Design review: a nanobody against a Solitalea DUF192 protein

The target is a DUF192 domain-containing protein from Solitalea, possibly a single domain of it.

Target sequence: MIKNTAFYLLLATAVGITSCGGGSEAKKENIKSNEEITEIPEPKFLREGELSFIAKDGKELKKIDIEIADDQQQQEQGLMYRKSMADSQGMLFIFPDSDQRNFWMHNTFISLDIIYANEKNEIVKICKNAEPLNENQNLSSDKNAKYVIEVNGGFSDKYGLAEGDKISFKR

Starting nanobody, numbered sequentially along the chain: QVQLVESGGGLVQAEGSLRLSCLVSGDIFSDVILGWYRQAPGKQREFVARITSGDDTAYADSVRGRFTISKDNSKKTLYLQMGSLQPEDTAVYYCRLWLEDDYWGQGTQVTVSS

Structure prediction before any mutation:
């Protein structure tokens, strides 16, 4: 999600350096936060389109159903409060410009792969296995991205996705 | 029916090389994807490399530049040439064939000693 320091509580913001992924030290920080979260109603998945992950030669690697976050409010909420998501489901974030992106796992209970794609629909970065509720992870795109796809943690390995693969979507 | 049989694993010194092979038996489907995965002790199985029927390749960041995936369609064999091996590459390596159906080999052990 886009950085916005004024709306800290509702934002999914990633901050980071060179590497993606979760660390075991994040588990220690999050042990006591579980109970405050159970009071918020879980949003339901509402399909708004489909997205395919595609090898450079055009072979489809995996197709998913997507929700689309294409305004600031949707992008700030992201997949917050979701307790599960199917491997056939994800969220596509569409930004008006191509820029470096910082995502985070604020109020996000499930592990995610965060996939960054540029304006040419090329995957430029995959942050694998982002740790639930750990806001101190490095989840930066490092390169300009117009699109971000959030899917279950482990998704990218399961379907053999890598930088240089492409996305294709429709509403 | 499709069966995948890996071979070529073993013990090798750091900075050494190995070549893994995976023999694919049965009918070869057009538009299949072939790949290598690995599982180190105490870790989840992870992606290493894949090759499409059109010879498009992709690699995990940890192996890019050191490993090369290739195939020989006439021999129905998938290869992984592993160079500059490090102890962190120690794992059971699995051959995989997928598109609609998902097939795995039994695995071959690679151990890299320091």
């Amino acid at each position: 999600m886009i950085k916005n320091t004024a709306f800290y509580l509702l934002l999914a913001t990633a901050v980071g350096i060179t590497s993606c992924g979760g660390g075991s030290e994040a588990k220690k920080e999050n042990i006591k936060s579980n109970e405050e979260i159970t009071e918020i109603p879980e949003p339901k998945f509402l399909r708004e389109g489909e997205l395919s992950f595609i090898a450079k030669d055009g072979k489809e690697l995996k197709k998913i159903d997507i929700e689309i976050a294409d305004d600031q409010q949707q992008q700030e909420q992201g997949l917050m409060y979701r307790k599960s998501m199917a491997d056939s489901q994800g969220m596509l974030f569409i930004f008006p410009d191509s820029d470096q992106r910082n995502f985070w796992m604020h109020n996000t209970f499930i592990s995610l792969d965060i996939i960054y794609a540029n304006e040419k629909n090329e995957i430029v970065k995959i942050c694998k296995n982002a740790e639930p509720l750990n806001e101190n992870q490095n989840l930066s795109s490092d390169k300009n991205a117009k699109y971000v796809i959030e899917v279950n943690g482990g998704f990218s390995d399961k379907y053999g996705l890598a930088e240089g693969d492409k996305i294709s979507f429709k509403r | 029916q499709v069966q995948l049989v890996e071979s070529g694993g073993g013990l090798v010194q750091a900075e050494g090389s190995l070549r893994l092979s995976c023999l694919v038996s049965g009918d070869i489907f057009s538009d299949v994807i072939l790949g290598w995965y690995r599982q180190a002790p105490g870790k989840q199985r992870e992606f290493v490399a894949r090759i499409t029927s059109g010879d498009d390749t992709a690699y995990a960041d940890s192996v890019r530049g050191r490993f090369t995936i290739s195939k020989d369609n006439s021999k129905k064999t998938l290869y992984l040439q592993m160079g500059s091996l490090q102890p962190e590459d120690t794992a059971v390596y699995y051959c995989r064939l997928w598109l609609e159906d998902d097939y795995w080999g039994q695995g071959t052990q690679v151990t890299v000693s320091s």

No experiment stands behind the structures or binding outcomes here; all are predictions.

Round 1 applies I33V in CDR1, and contact with the target should weaken. The isoleucine only grazes target L61, whereas the shorter valine rests against target K59 and L61. Binder D61 also ceases to sit near the like-charged target E163. Both changes look helpful, so the contacts do not explain the loss. The starting design remains the baseline.

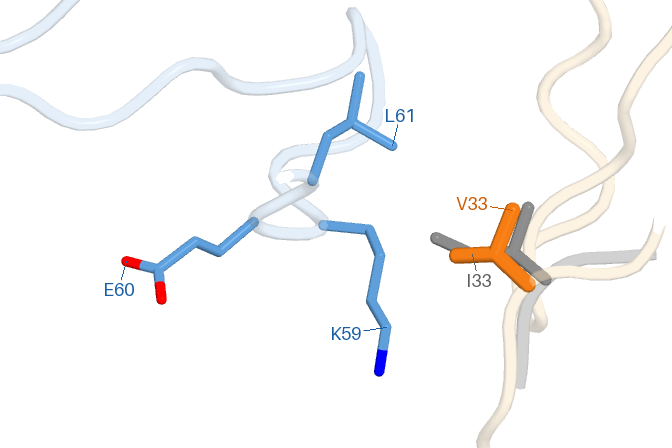
I33V near target K59, E60 and L61, with the old side chain gray, the new one orange and target residues blue. These views use one predicted model apiece and draw its polar contacts as dashes; a bond that most other predictions lack is treated as absent in the text.

Round 2 tries D31T/W98F, which according to the prediction leaves the binder about as good at holding the target. In CDR1, threonine gives up the aspartate's salt bridge to target K59. In CDR3, phenylalanine settles against target Y159 and G160, which tryptophan only brushes. Binder D56 also loses its salt bridge to target K56. Gains and losses may cancel, and neither edit is kept.

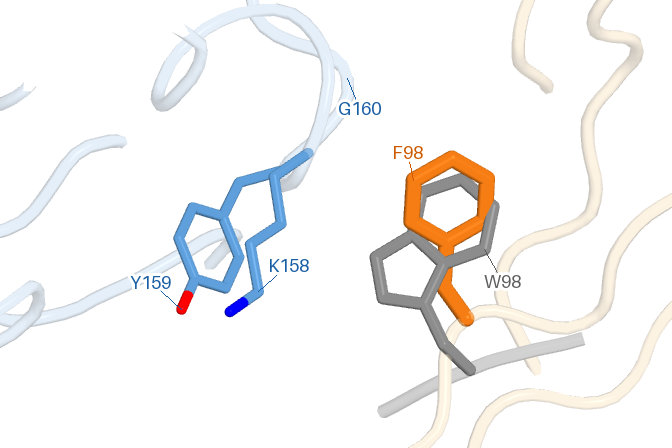
W98F beside target K158, Y159 and G160.

Round 3 makes D56A/D101P, and the modelled effect is improved engagement of the target. Binder D56, in CDR2, forms a salt bridge with target K56 and a hydrogen bond to its backbone, but also lies near the acidic target D57 and D165. Alanine gives up those bonds, sheds the charge and still touches target D57. CDR3 position 101 has no lasting target contact before or after. Relief of repulsion is a plausible cause, though the proline's share cannot be separated. Both edits enter the baseline.

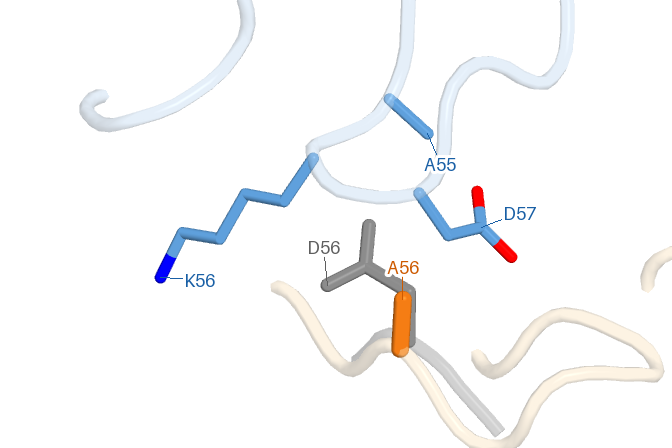
D56A beside target A55, K56 and D57.

In round 4, the R50Y variant is predicted to lose a great deal of strength against the baseline. This CDR2 arginine forms a salt bridge with target D165, hydrogen-bonds to the backbone of target G160 and lies against target L61. With tyrosine, the binder cannot be placed reliably. A neutral ring cannot replace the charge pairing, which probably anchors the interface. R50 stays.

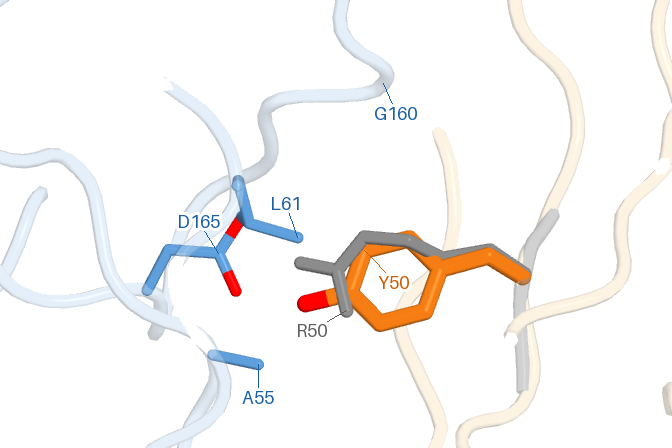
R50Y, overlaid on the earlier pose, with target A55, L61, G160 and D165.

Round 5 tests A56Y/T57D in CDR2, a pair predicted to reduce affinity. Tyrosine adds contact with target K56 to the alanine's contact with target D57, while binder position 57 stays clear of the target either way. The contacts offer no clear cause, although putting an acid back on a loop near target acids may cost something. Both edits are dropped.

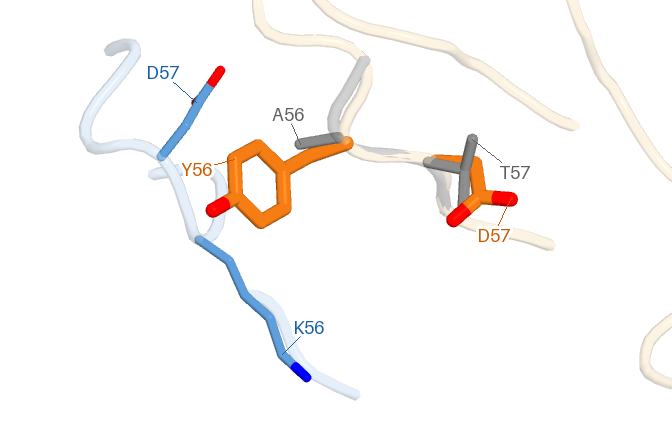
A56Y/T57D with target K56 and D57.

When A56N/R96Q is applied in round 6, binding should weaken sharply. The edits replace the alanine touching target D57 and the CDR3 arginine that hydrogen-bonds to the backbone of target K158. No dependable arrangement of the complex emerges. Glutamine is shorter and uncharged and may miss that backbone, but this pair cannot assign blame. The baseline is unchanged.

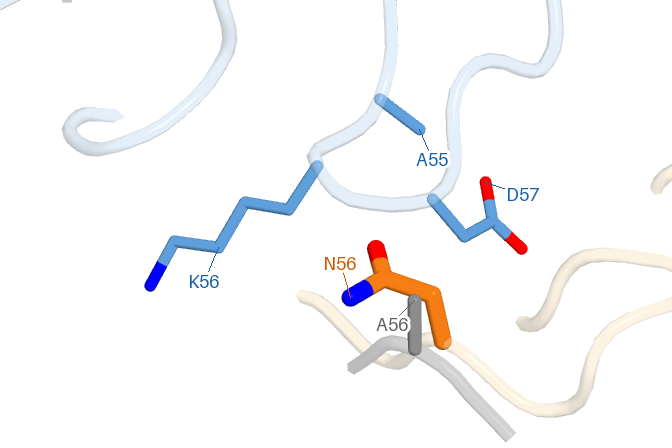
A56N near target A55, K56 and D57.

Round 7 brings R50L/T52P, which the prediction makes far worse at holding the target. Leucine cannot reproduce the arginine's bonds to target D165 and G160, and proline lacks the hydroxyl with which binder T52 can hydrogen-bond to target D57. The binder adopts another pose, with L50 against target F109 and L133 and P52 against target K83. Losing these CDR2 polar contacts probably releases it from the original site. Neither edit is retained.

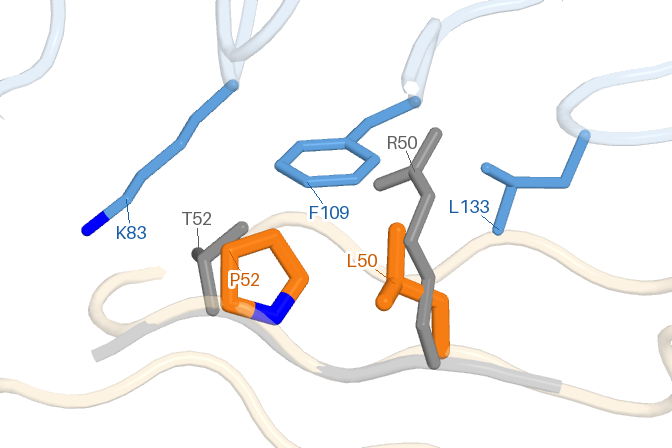
R50L/T52P with target K83, F109 and L133, the old binder overlaid on the new pose.

Round 8 introduces R50N/T57R, and computed engagement falls far below the baseline. The pose shifts here too: N50 hydrogen-bonds to the backbone of target F109 and touches target P132, while binder R57, like the threonine before it, makes no stable contact. An arginine elsewhere in the loop apparently cannot stand in for R50. The pair is discarded.

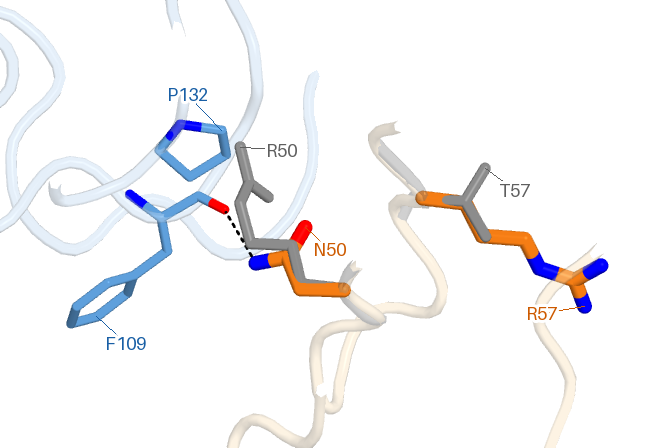
R50N/T57R with target F109 and P132, the old binder overlaid on the new pose.

In round 9, the A58G variant is expected to gain strength over the baseline. This CDR2 alanine skims target A162 and D165, and glycine skims only A162. Binder R50 now lies against target G160 instead of L61, and the backbone of binder G54 gains a hydrogen bond to target D57. Binder T52 loses its close fit against D57 but keeps its hydrogen bond, and binder D31 loses its salt bridge to target K59. Removing the methyl group may let the loop seat better. A58G joins the baseline.

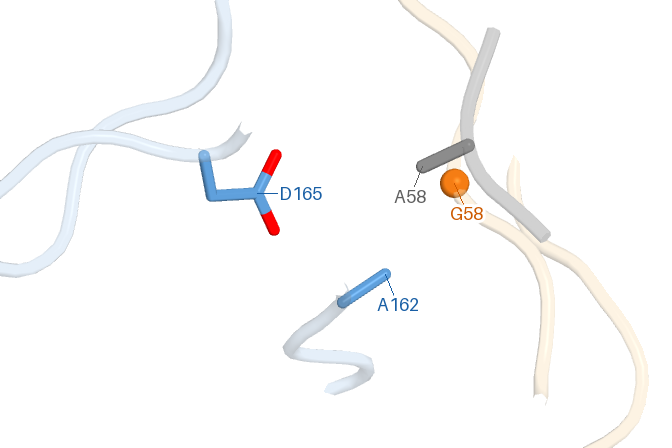
A58G beside target A162 and D165.

Round 10 tries T52I/G58A, predicted to be strongly affinity-reducing. Isoleucine cannot make the threonine's hydrogen bond to target D57, and alanine restores the methyl near target A162. The binder's position becomes uncertain. Since the previous baseline holds its pose with A58, T52I is the likelier cause, which suggests that the hydroxyl matters. Both edits are set aside.

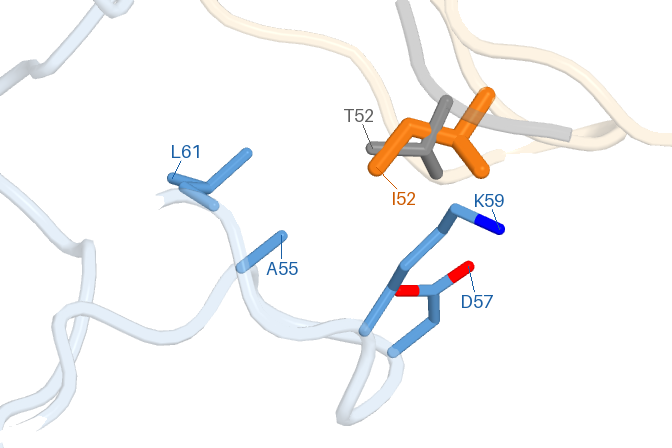
T52I among target A55, D57, K59 and L61.

With R50L/G58Y in round 11, the hold on the target should weaken greatly. Leucine removes the bonds to target D165 and G160, and tyrosine puts a large ring beside target A162. No trustworthy pose results. Every R50 replacement tried fares badly, so crowding at position 58 is possible but unproven. The baseline stands.

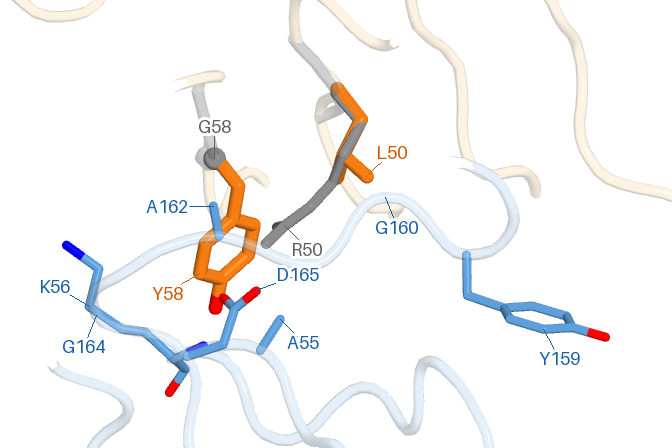
R50L/G58Y, overlaid on the earlier pose, with target A55, K56, Y159, G160, A162, G164 and D165.

Round 12 makes R96E/W98M in CDR3, which according to the prediction leaves the binder much less able to hold the target. Glutamate cannot donate the arginine's hydrogen bond to the backbone of target K158, and methionine replaces a ring in light contact with target K158, Y159 and G160. The complex has no reliable placement. The charge reversal is the stronger suspect, though it is not tested alone. Neither edit is kept.

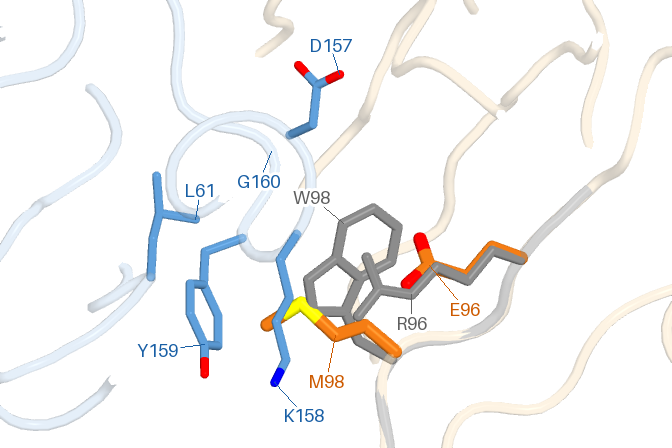
R96E/W98M, overlaid on the earlier pose, with target L61, D157, K158, Y159 and G160.

Round 13 applies G54K/G58S, and modelled engagement is greatly reduced. Both edits add side chains to CDR2 glycines, one bonded through its backbone to target D57 and the other just reaching target A162. The docking becomes uncertain. The loop may need the room or backbone freedom of glycine at either position, and both glycines stay.

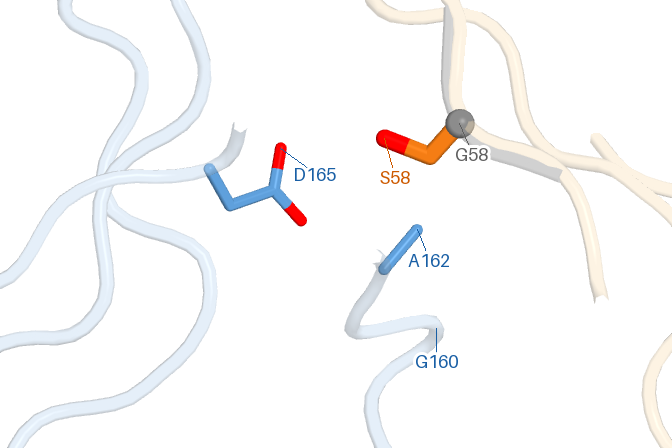
G58S, overlaid on the earlier pose, with target G160, A162 and D165.

In round 14, the G58R/Y59N variant is computed to lose much of the baseline's strength. Both original residues only brush target A162, and the variant has no convincing pose. Arginine might seem suited to the nearby target E163 and D165, but it may be too bulky, or binder Y59 may support the loop. The pair is not carried forward.

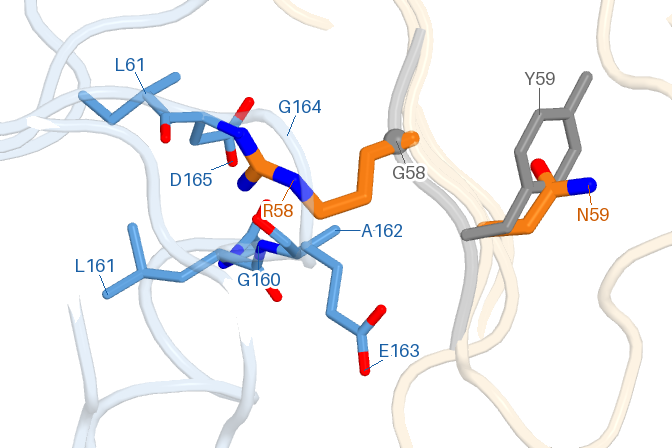
G58R/Y59N, overlaid on the earlier pose, with target L61, G160 through G164, and D165.

Round 15 tests R96N alone, and it is predicted to be severely affinity-reducing. Asparagine makes no lasting target contact, so the hydrogen bond to the backbone of target K158 disappears. Binder F47 also loses a backbone hydrogen bond to target D157, and binder R50 no longer fits closely against target G160. The long arginine seems to steady the wider interface, consistent with rounds 6 and 12. R96 stays.

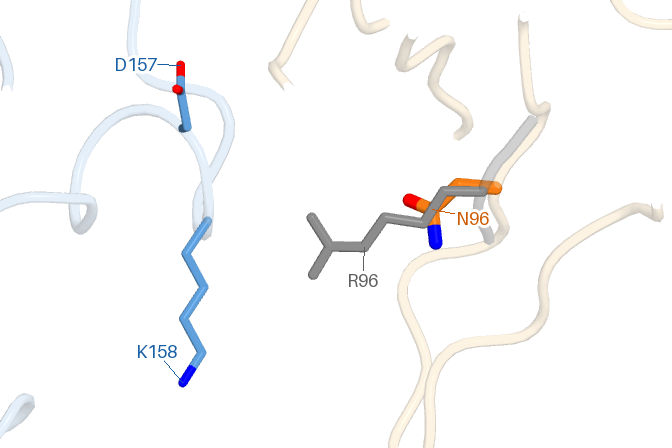
R96N beside target D157 and K158.

When round 16 applies G54I/R96N, binding should be far weaker. Isoleucine replaces the glycine whose backbone bonds to target D57, asparagine again replaces the arginine that reaches target K158, and the pose is unresolved. R96N is already damaging alone, so little can be concluded about G54I. Both are dropped.

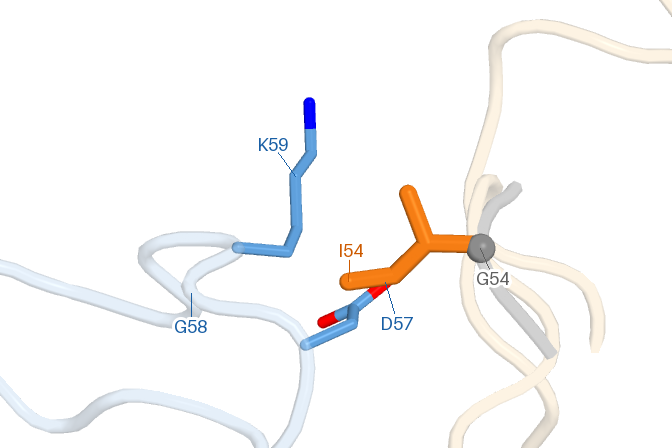
G54I, overlaid on the earlier pose, with target D57, G58 and K59.

The best design is the round 9 baseline, carrying D56A/A58G/D101P. It is predicted to bind far better than the start, with a confidently modelled interface.

Final sequence: QVQLVESGGGLVQAEGSLRLSCLVSGDIFSDVILGWYRQAPGKQREFVARITSGDATGYADSVRGRFTISKDNSKKTLYLQMGSLQPEDTAVYYCRLWLEPDYWGQGTQVTVSS

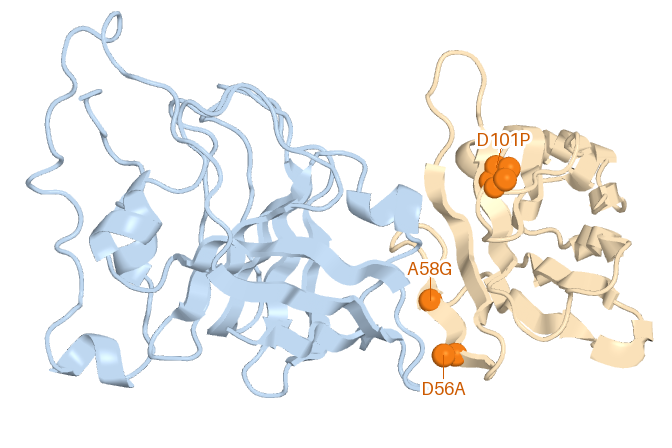
The final complex, with the target pale blue, the binder pale orange and side chains that differ from the start as orange spheres.

The predictions favor a binder that meets the target's D157 to Y159 helical stretch, the following residues through D165, and the loop around D57. The clearest requirements are long, positive hydrogen-bond donors: binder R50 for target D165 and the G160 backbone, and binder R96 for the target K158 backbone. Binder T52 appears to need its small hydroxyl side chain for target D57. The framework aromatics Y37 and F47 cover target D157, and framework R64 pairs with target E163, though none of these is varied here.

Around these anchors, the predictions favor a compact CDR2, with glycine at binder position 58 and, on evidence from paired edits only, glycine at 54 and alanine at 56. Isoleucine is preferred to valine at 33, next to target K59. They argue against replacing either anchoring arginine and, more tentatively, against adding bulk to CDR2 or placing acids near target D57 and D165.